# Mutating a minibinder against a 4-fold beta flower protein

The target is a 4-fold beta flower domain-containing protein from Cytophagales.

Target sequence: MNRIVFTLLMLLGVGYFATTQAQSEKEKTIFDKNGEARGYLAEDNNIYLFTGEAVAYLTNSRQTNFKNVFGMNGDHLGWYTDGIFFNHQQKVVGFFEDAPNVTAQASLLIPDKYPKQPVFRRMAKPAPLKILTKPFGIFKWSSLEAFLRSGMR

Starting binder, 89 residues: MKEYEFRFRKTPALKEELEKNKVFPEIMREKLDDIEATIKIKEDKENNRYIITVTFKDDKKLSPREEKRLARRIMRRFFRRLERRARRQ

Backbone model:
Amino acid sequence: MNRIVFTLLMLLGVGYFATTQAQSEKEKTIFDKNGEARGYLAEDNNIYLFTGEAVAYLTNSRQTNFKNVFGMNGDHLGWYTDGIFFNHQQKVVGFFEDAPNVTAQASLLIPDKYPKQPVFRRMAKPAPLKILTKPFGIFKWSSLEAFLRSGMR
Amino acid sequence: MKEYEFRFRKTPALKEELEKNKVFPEIMREKLDDIEATIKIKEDKENNRYIITVTFKDDKKLSPREEKRLARRIMRRFFRRLERRARRQ
């Protein structure tokens, strides 16, 4: 009971800690125009704030290299392609660190993640019907915070 | 006397940068616009994170919200300086 039980509890604790670390490394941080981390994309295709609140999600679009970004309120917010997020005005709002052709520098300061809260998606409204083009050249930027806030329930 | 605490994930990139610059675990000072603050970096091994504390030497006539915003700005300026230094090495 003494040493065996203690050893098993320590092994369980180490295993949980290692698993949590591995999950965090698979999740992709989304940086704003100033390189500040504002949220992250998880393997469930939800975008979370570091508070653990899910605020948006990705779905496939008609164009295979683009994804739709919907708010949890069901509103269409914009699109994702090639490591960048952009809004209906063709302004870039956020990027992954590994996004090609982004000159903004991601910060090393990535906030700690609070536990994820339950996810509740409203029914998605129809996505805009238009031929999509990726923002190019010198990007025009808009607020990632405002973009994500506009999709909150 | 007022302290502002910020918590950041212990990523390999951040760990490497802090070790490379020999800033951890060390009390550091940063001066911005004649405002003096001490930056302390501590590892929280139980939660796999860094805790960064910004302490102001003098009392400021700022609201707590304004002062926390200033602390965050000072912290970010300090880390940008470290990052620029590392790229030159």

The site consists of target loops, chiefly the stretch from Gln105 to Tyr114. The binder's first strand pairs with this stretch, Arg7 and Arg9 making backbone hydrogen bonds to target Asp112 and Ile110. Binder Phe8, Leu14, Met75 and Phe79 gather around target Leu109, while binder Arg49 and Arg76 form salt bridges with target Asp112 and Glu36, respectively.

All structures and binding effects here are computed, not measured, and may be mistaken. Each mutant is built on the running best, initially the starting binder. Residues belong to the binder unless marked as the target's.

## 1. Leu14→Val

Problem: What does Leu14→Val, in the first helix, do to binding?

Solution: Predicted binding is weaker, so the starting binder stays. Leu14 rests against target Leu109, whereas the mutant cannot be placed reliably on the target. Valine is shorter and less suited to a helix, and either property could be responsible.

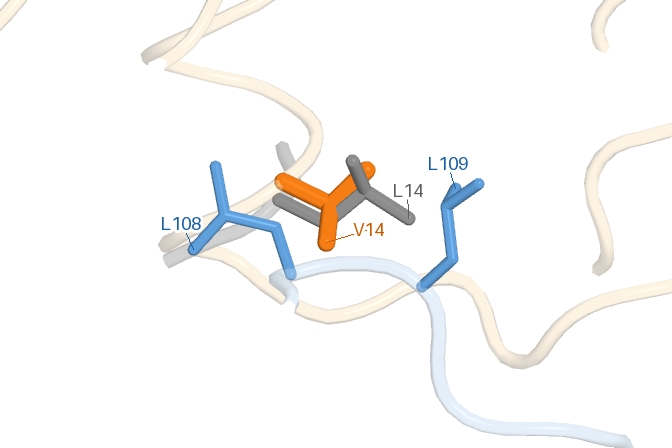
Leu14→Val near target Leu108 and Leu109, with the old side chain gray, the new one orange and target residues blue. The close-ups each come from a single predicted structure, whose polar contacts are dashed; only those that persist from model to model count as bonds in the text.

## 2. Lys10→Thr and Arg76→Ile

Problem: How does a mutant fare with Lys10→Thr in a loop and Arg76→Ile in the second helix?

Solution: It is predicted to bind more weakly and is dropped. Lys10 has no stable target contact, but Arg76 forms a salt bridge with target Glu36 that isoleucine cannot make. This is the likelier cost, although the mutations are not separated and the mutant's placement is uncertain.

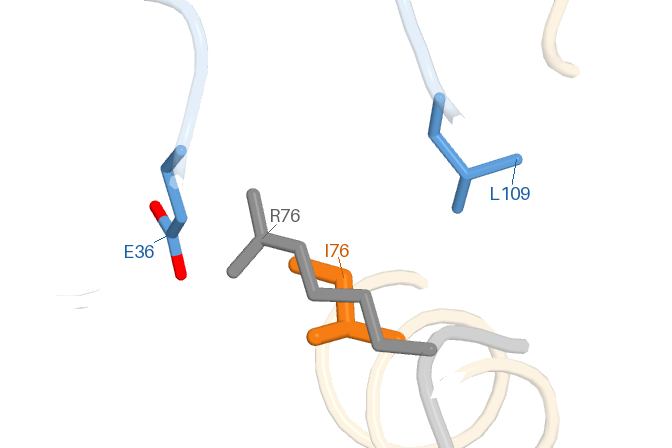
Arg76→Ile beside target Glu36 and Leu109.

## 3. Phe8→Asn and Arg9→Asn

Problem: What follows from Phe8→Asn and Arg9→Asn in the first strand?

Solution: Predicted binding weakens, and neither mutation is kept. Phe8 lies against target Leu109, Ile110 and Pro111, and Arg9 pairs with the target backbone. The mutant has no dependable bound structure. Small, polar asparagines plausibly remove hydrophobic packing and support the strand less well.

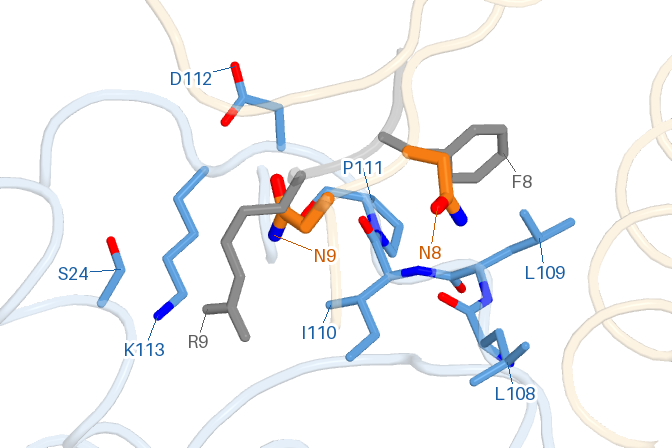
Phe8→Asn and Arg9→Asn overlaid on the earlier pose, along target Leu108 to Lys113.

## 4. Asn47→Gln

Problem: Does the loop mutation Asn47→Gln, which adds one methylene group, matter?

Solution: Predicted binding is weaker, leaving the running best unchanged. Asn47 has no consistent partner on the target, and the mutant's position is unresolved, so the contacts do not explain this result.

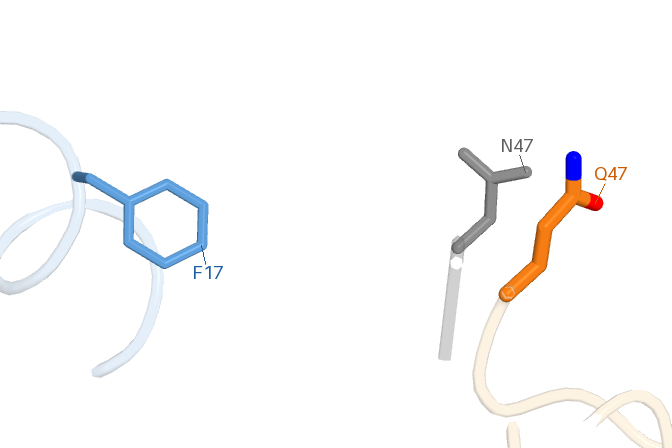
Asn47→Gln shown with target Phe17.

## 5. Arg72→Tyr

Problem: What is the effect of Arg72→Tyr in the second helix?

Solution: Predicted binding is stronger, and this mutant becomes the running best. Arg72 makes no lasting target contact, whereas Tyr72 hydrogen-bonds to target Glu36. Arg80 also gains a salt bridge to that glutamate, and Glu83 a hydrogen bond to target Ser107. The rigid ring may present a hydrogen-bond donor more steadily than flexible arginine does.

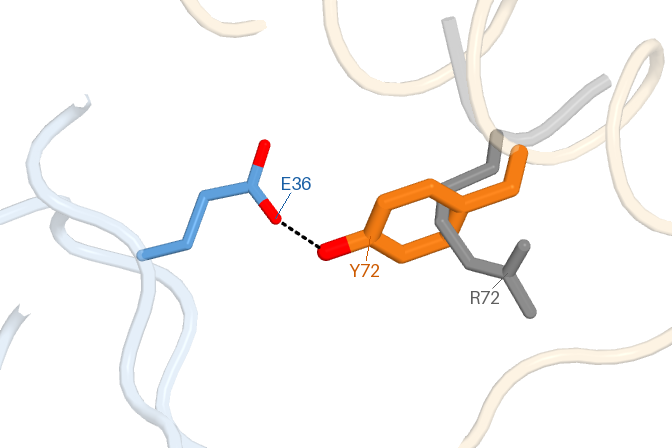
Arg72→Tyr beside target Glu36.

## 6. Arg49→Trp and Phe79→Pro

Problem: What happens with Arg49→Trp in the fourth strand and Phe79→Pro in the second helix?

Solution: Predicted binding is far weaker, and the pair is discarded. Arg49 forms a salt bridge with target Asp112, and Phe79 presses on target Leu109; the mutant yields no trustworthy pose. Proline removes the aromatic ring and probably distorts the helix, though the bulky tryptophan may contribute too.

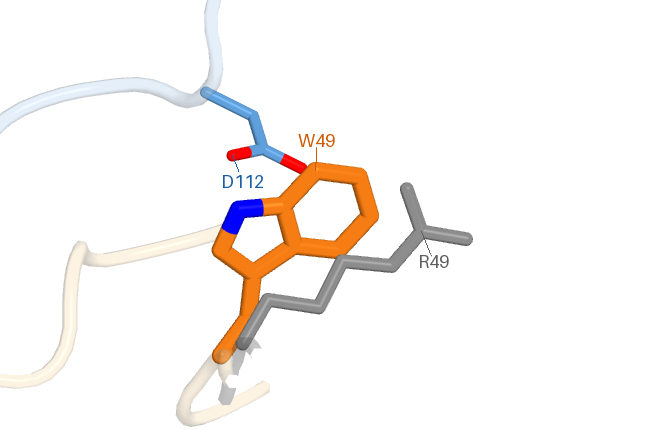
Arg49→Trp overlaid on the earlier pose, near target Asp112.

## 7. Arg9→Pro and Tyr72→Arg

Problem: How does Arg9→Pro perform together with the reversion Tyr72→Arg?

Solution: The mutant is predicted to bind much more weakly, so the running best stands. No reliable complex emerges. Proline lacks the amide hydrogen used in strand pairing, which probably disrupts the backbone bond to target Ile110. The reversion also removes the tyrosine that bonds to target Glu36.

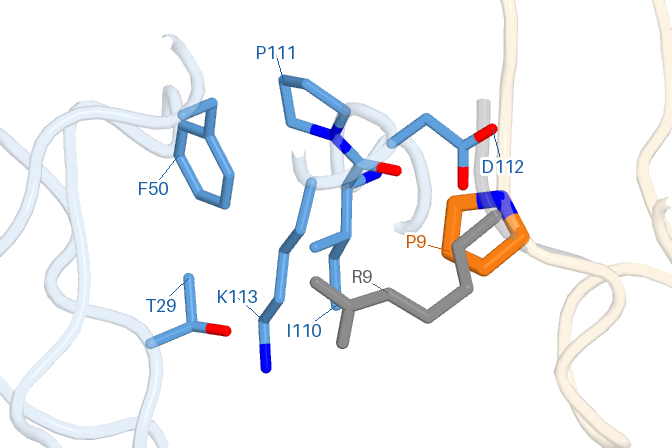
Arg9→Pro overlaid on the earlier pose, near target Phe50 and Ile110 to Lys113.

## 8. Arg9→Gln and Arg49→Pro

Problem: What do Arg9→Gln and Arg49→Pro, both in strands, do together?

Solution: Predicted binding is far stronger, and both enter the running best. Gln9 keeps the hydrogen bonds to the backbone of target Ile110 and Pro111, adds packing against that isoleucine, and no longer puts a positive charge beside target Lys113. Pro49 still touches target Asp112 but gives up the salt bridge, and Arg80 loses its bridge to target Glu36. Relief of charge repulsion at position 9 is a plausible explanation, but neither mutation is tested alone.

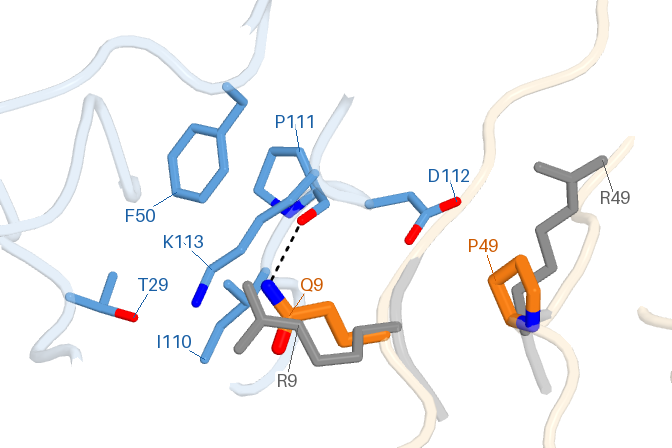
Arg9→Gln and Arg49→Pro near target Phe50 and Ile110 to Lys113.

## 9. Arg76→Glu

Problem: How does binding respond to Arg76→Glu in the second helix?

Solution: It is predicted to be far weaker, so Arg76 stays. The arginine forms a salt bridge with target Glu36 and a hydrogen bond with target Ser107. Glu76 finds no steady partner, and the binder sits differently. Replacing attraction with repulsion between carboxylates probably disfavors the original placement.

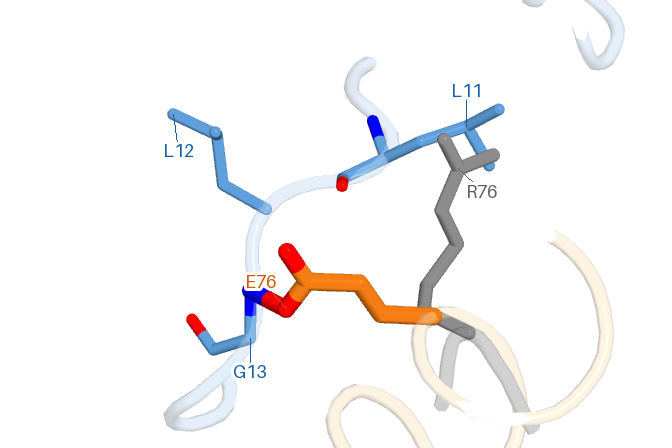
Arg76→Glu with the old binder overlaid on the new pose, near target Leu11, Leu12 and Gly13.

## 10. Leu14→His and Pro49→Ile

Problem: What results from Leu14→His in the first helix and Pro49→Ile in the fourth strand?

Solution: Predicted binding is much weaker, and neither is carried forward. Leu14 contacts both target Leu108 and Leu109; His14 contacts only the former, adding a hydrogen bond to its backbone. Ile49 touches target Asp112 as proline does. A polar ring may suit the hydrophobic patch poorly despite the new bond, though an effect of Ile49 cannot be excluded.

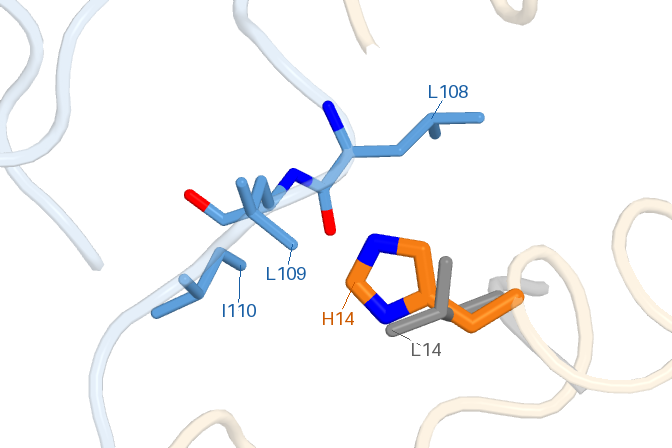
Leu14→His with the old binder overlaid on the new pose, near target Leu108, Leu109 and Ile110.

## 11. Gln9→Met and Leu14→Tyr

Problem: How does a mutant with Gln9→Met and Leu14→Tyr compare with the running best?

Solution: Its predicted binding is far weaker, and it is set aside. Its placement is too uncertain to assign contacts. Tyrosine may be too large for leucine's place against target Leu108 and Leu109, while methionine lacks the side-chain amide that probably links Gln9 to target Pro111.

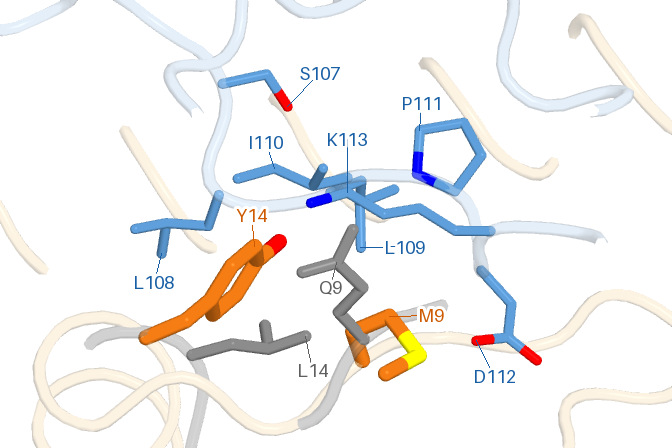
Gln9→Met and Leu14→Tyr overlaid on the earlier pose, along target Ser107 to Lys113.

## 12. Gln9→Pro

Problem: What does Gln9→Pro do on its own?

Solution: Predicted binding weakens greatly, so Gln9 remains. Glutamine's bonds to target Ile110 and Pro111 vanish, and the binder adopts another pose, with the Pro9 backbone hydrogen-bonded to target Gln117. This single mutation supports the inference that position 9 must be able to pair as a strand.

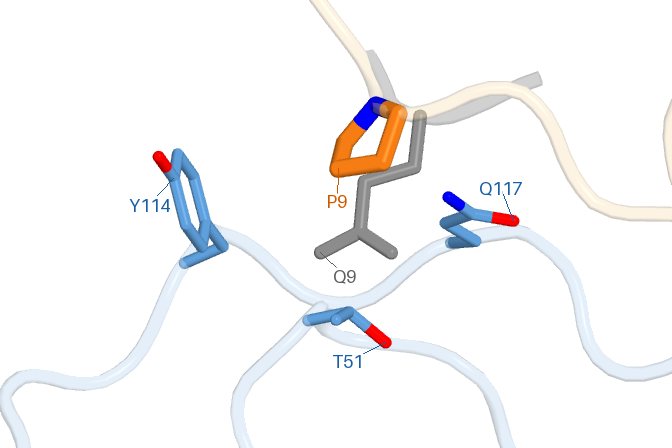
Gln9→Pro with the old binder overlaid on the new pose, near target Thr51, Tyr114 and Gln117.

## 13. Pro49→Arg and Met75→Leu

Problem: What comes of the reversion Pro49→Arg combined with Met75→Leu in the second helix?

Solution: Predicted binding is stronger, making this the running best. Arg49 regains the salt bridge to target Asp112, and Leu75 sits against target Leu109, which Met75 only grazes. Either gain could outweigh the contacts lost: Arg7's salt bridge to target Asp112, Phe8's packing with target Pro111 and Leu14's with target Leu109. The result also suggests that Pro49 is not essential to the gain in mutant 8.

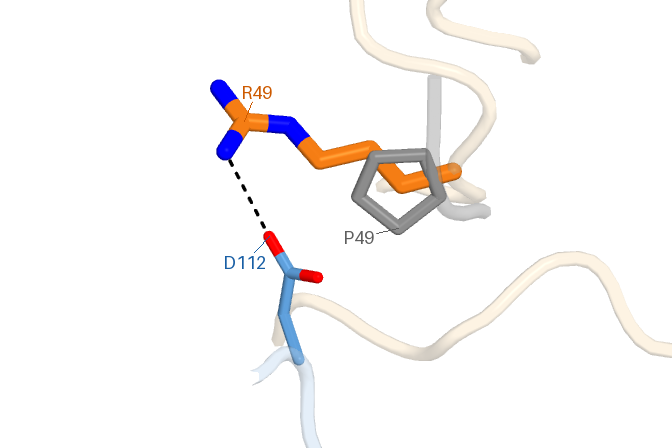
Pro49→Arg with the old binder overlaid on the new pose, beside target Asp112.

## 14. Arg49→His and Arg87→Tyr

Problem: What is the effect of Arg49→His together with Arg87→Tyr, late in the second helix?

Solution: Weaker binding is predicted, and both arginines stay. Arg49's salt bridge to target Asp112 and Arg87's hydrogen bond to target Gln105 disappear. In an altered pose, His49 just brushes target Tyr114, and Tyr87 lies against target Arg121 and Arg122. These contacts apparently do not make up for the loss.

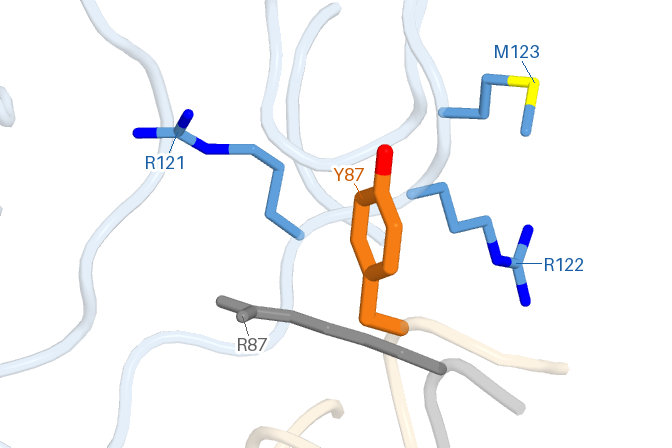
Arg87→Tyr with the old binder overlaid on the new pose, near target Arg121, Arg122 and Met123.

## 15. Gln9→Pro and Glu17→Lys

Problem: How does Gln9→Pro fare alongside Glu17→Lys in the first helix?

Solution: Predicted binding is far weaker, and the running best holds. Gln9 pairs with target Ile110 and Glu17 leans on target Leu108, but the mutant has no well-defined pose. Pro9 alone causes a large predicted loss, so little can be concluded about Lys17.

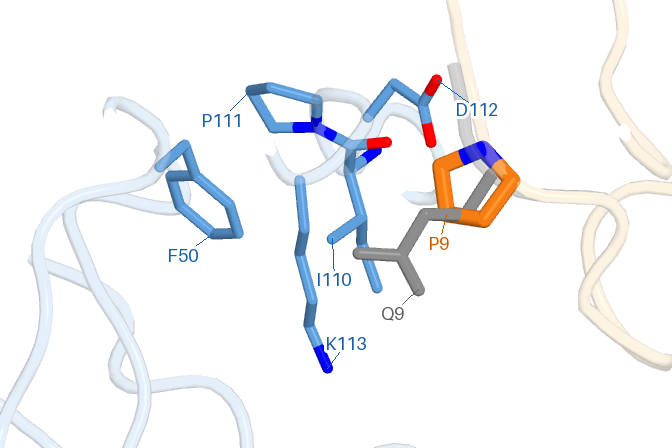
Gln9→Pro overlaid on the earlier pose, near target Phe50 and Ile110 to Lys113.

## What this target wants

The best design overall is mutant 13, which differs from the start by Arg9→Gln, Arg72→Tyr and Met75→Leu. Its predicted binding is far stronger than the starting binder's, and its interface is modelled with confidence.

Final sequence: MKEYEFRFQKTPALKEELEKNKVFPEIMREKLDDIEATIKIKEDKENNRYIITVTFKDDKKLSPREEKRLAYRILRRFFRRLERRARRQ

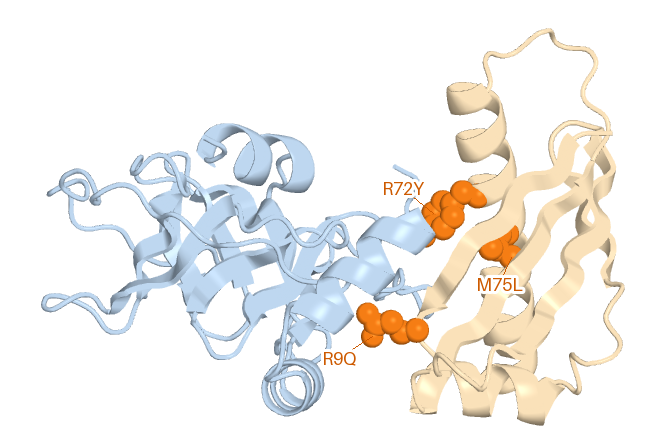
The final complex, with the target pale blue, the binder pale orange and side chains that differ from the start as orange spheres.

The predictions favor a binder strand that pairs through positions 7 and 9 with the backbone of target Asp112 and Ile110. Neutral, polar glutamine appears best among the residues tried at position 9, near target Lys113.

They also favor hydrophobic side chains around target Leu109, supplied by Phe8, Leu75 and Phe79, with leucine retained at position 14. Polar contacts flank this cluster: Tyr72 and positively charged Arg76 meet target Glu36, Arg49 meets target Asp112, and Glu83 and Arg87 meet target Gln105. Position 49 allows some latitude, since proline also appears there in a favored mutant.

The predictions argue against proline at position 9, a negative charge at 76, valine at 14 and, for unclear reasons, glutamine at 47. Polar aromatic rings at 14, asparagine at 8 and proline at 79 also look unfavorable, although that evidence comes only from paired mutations.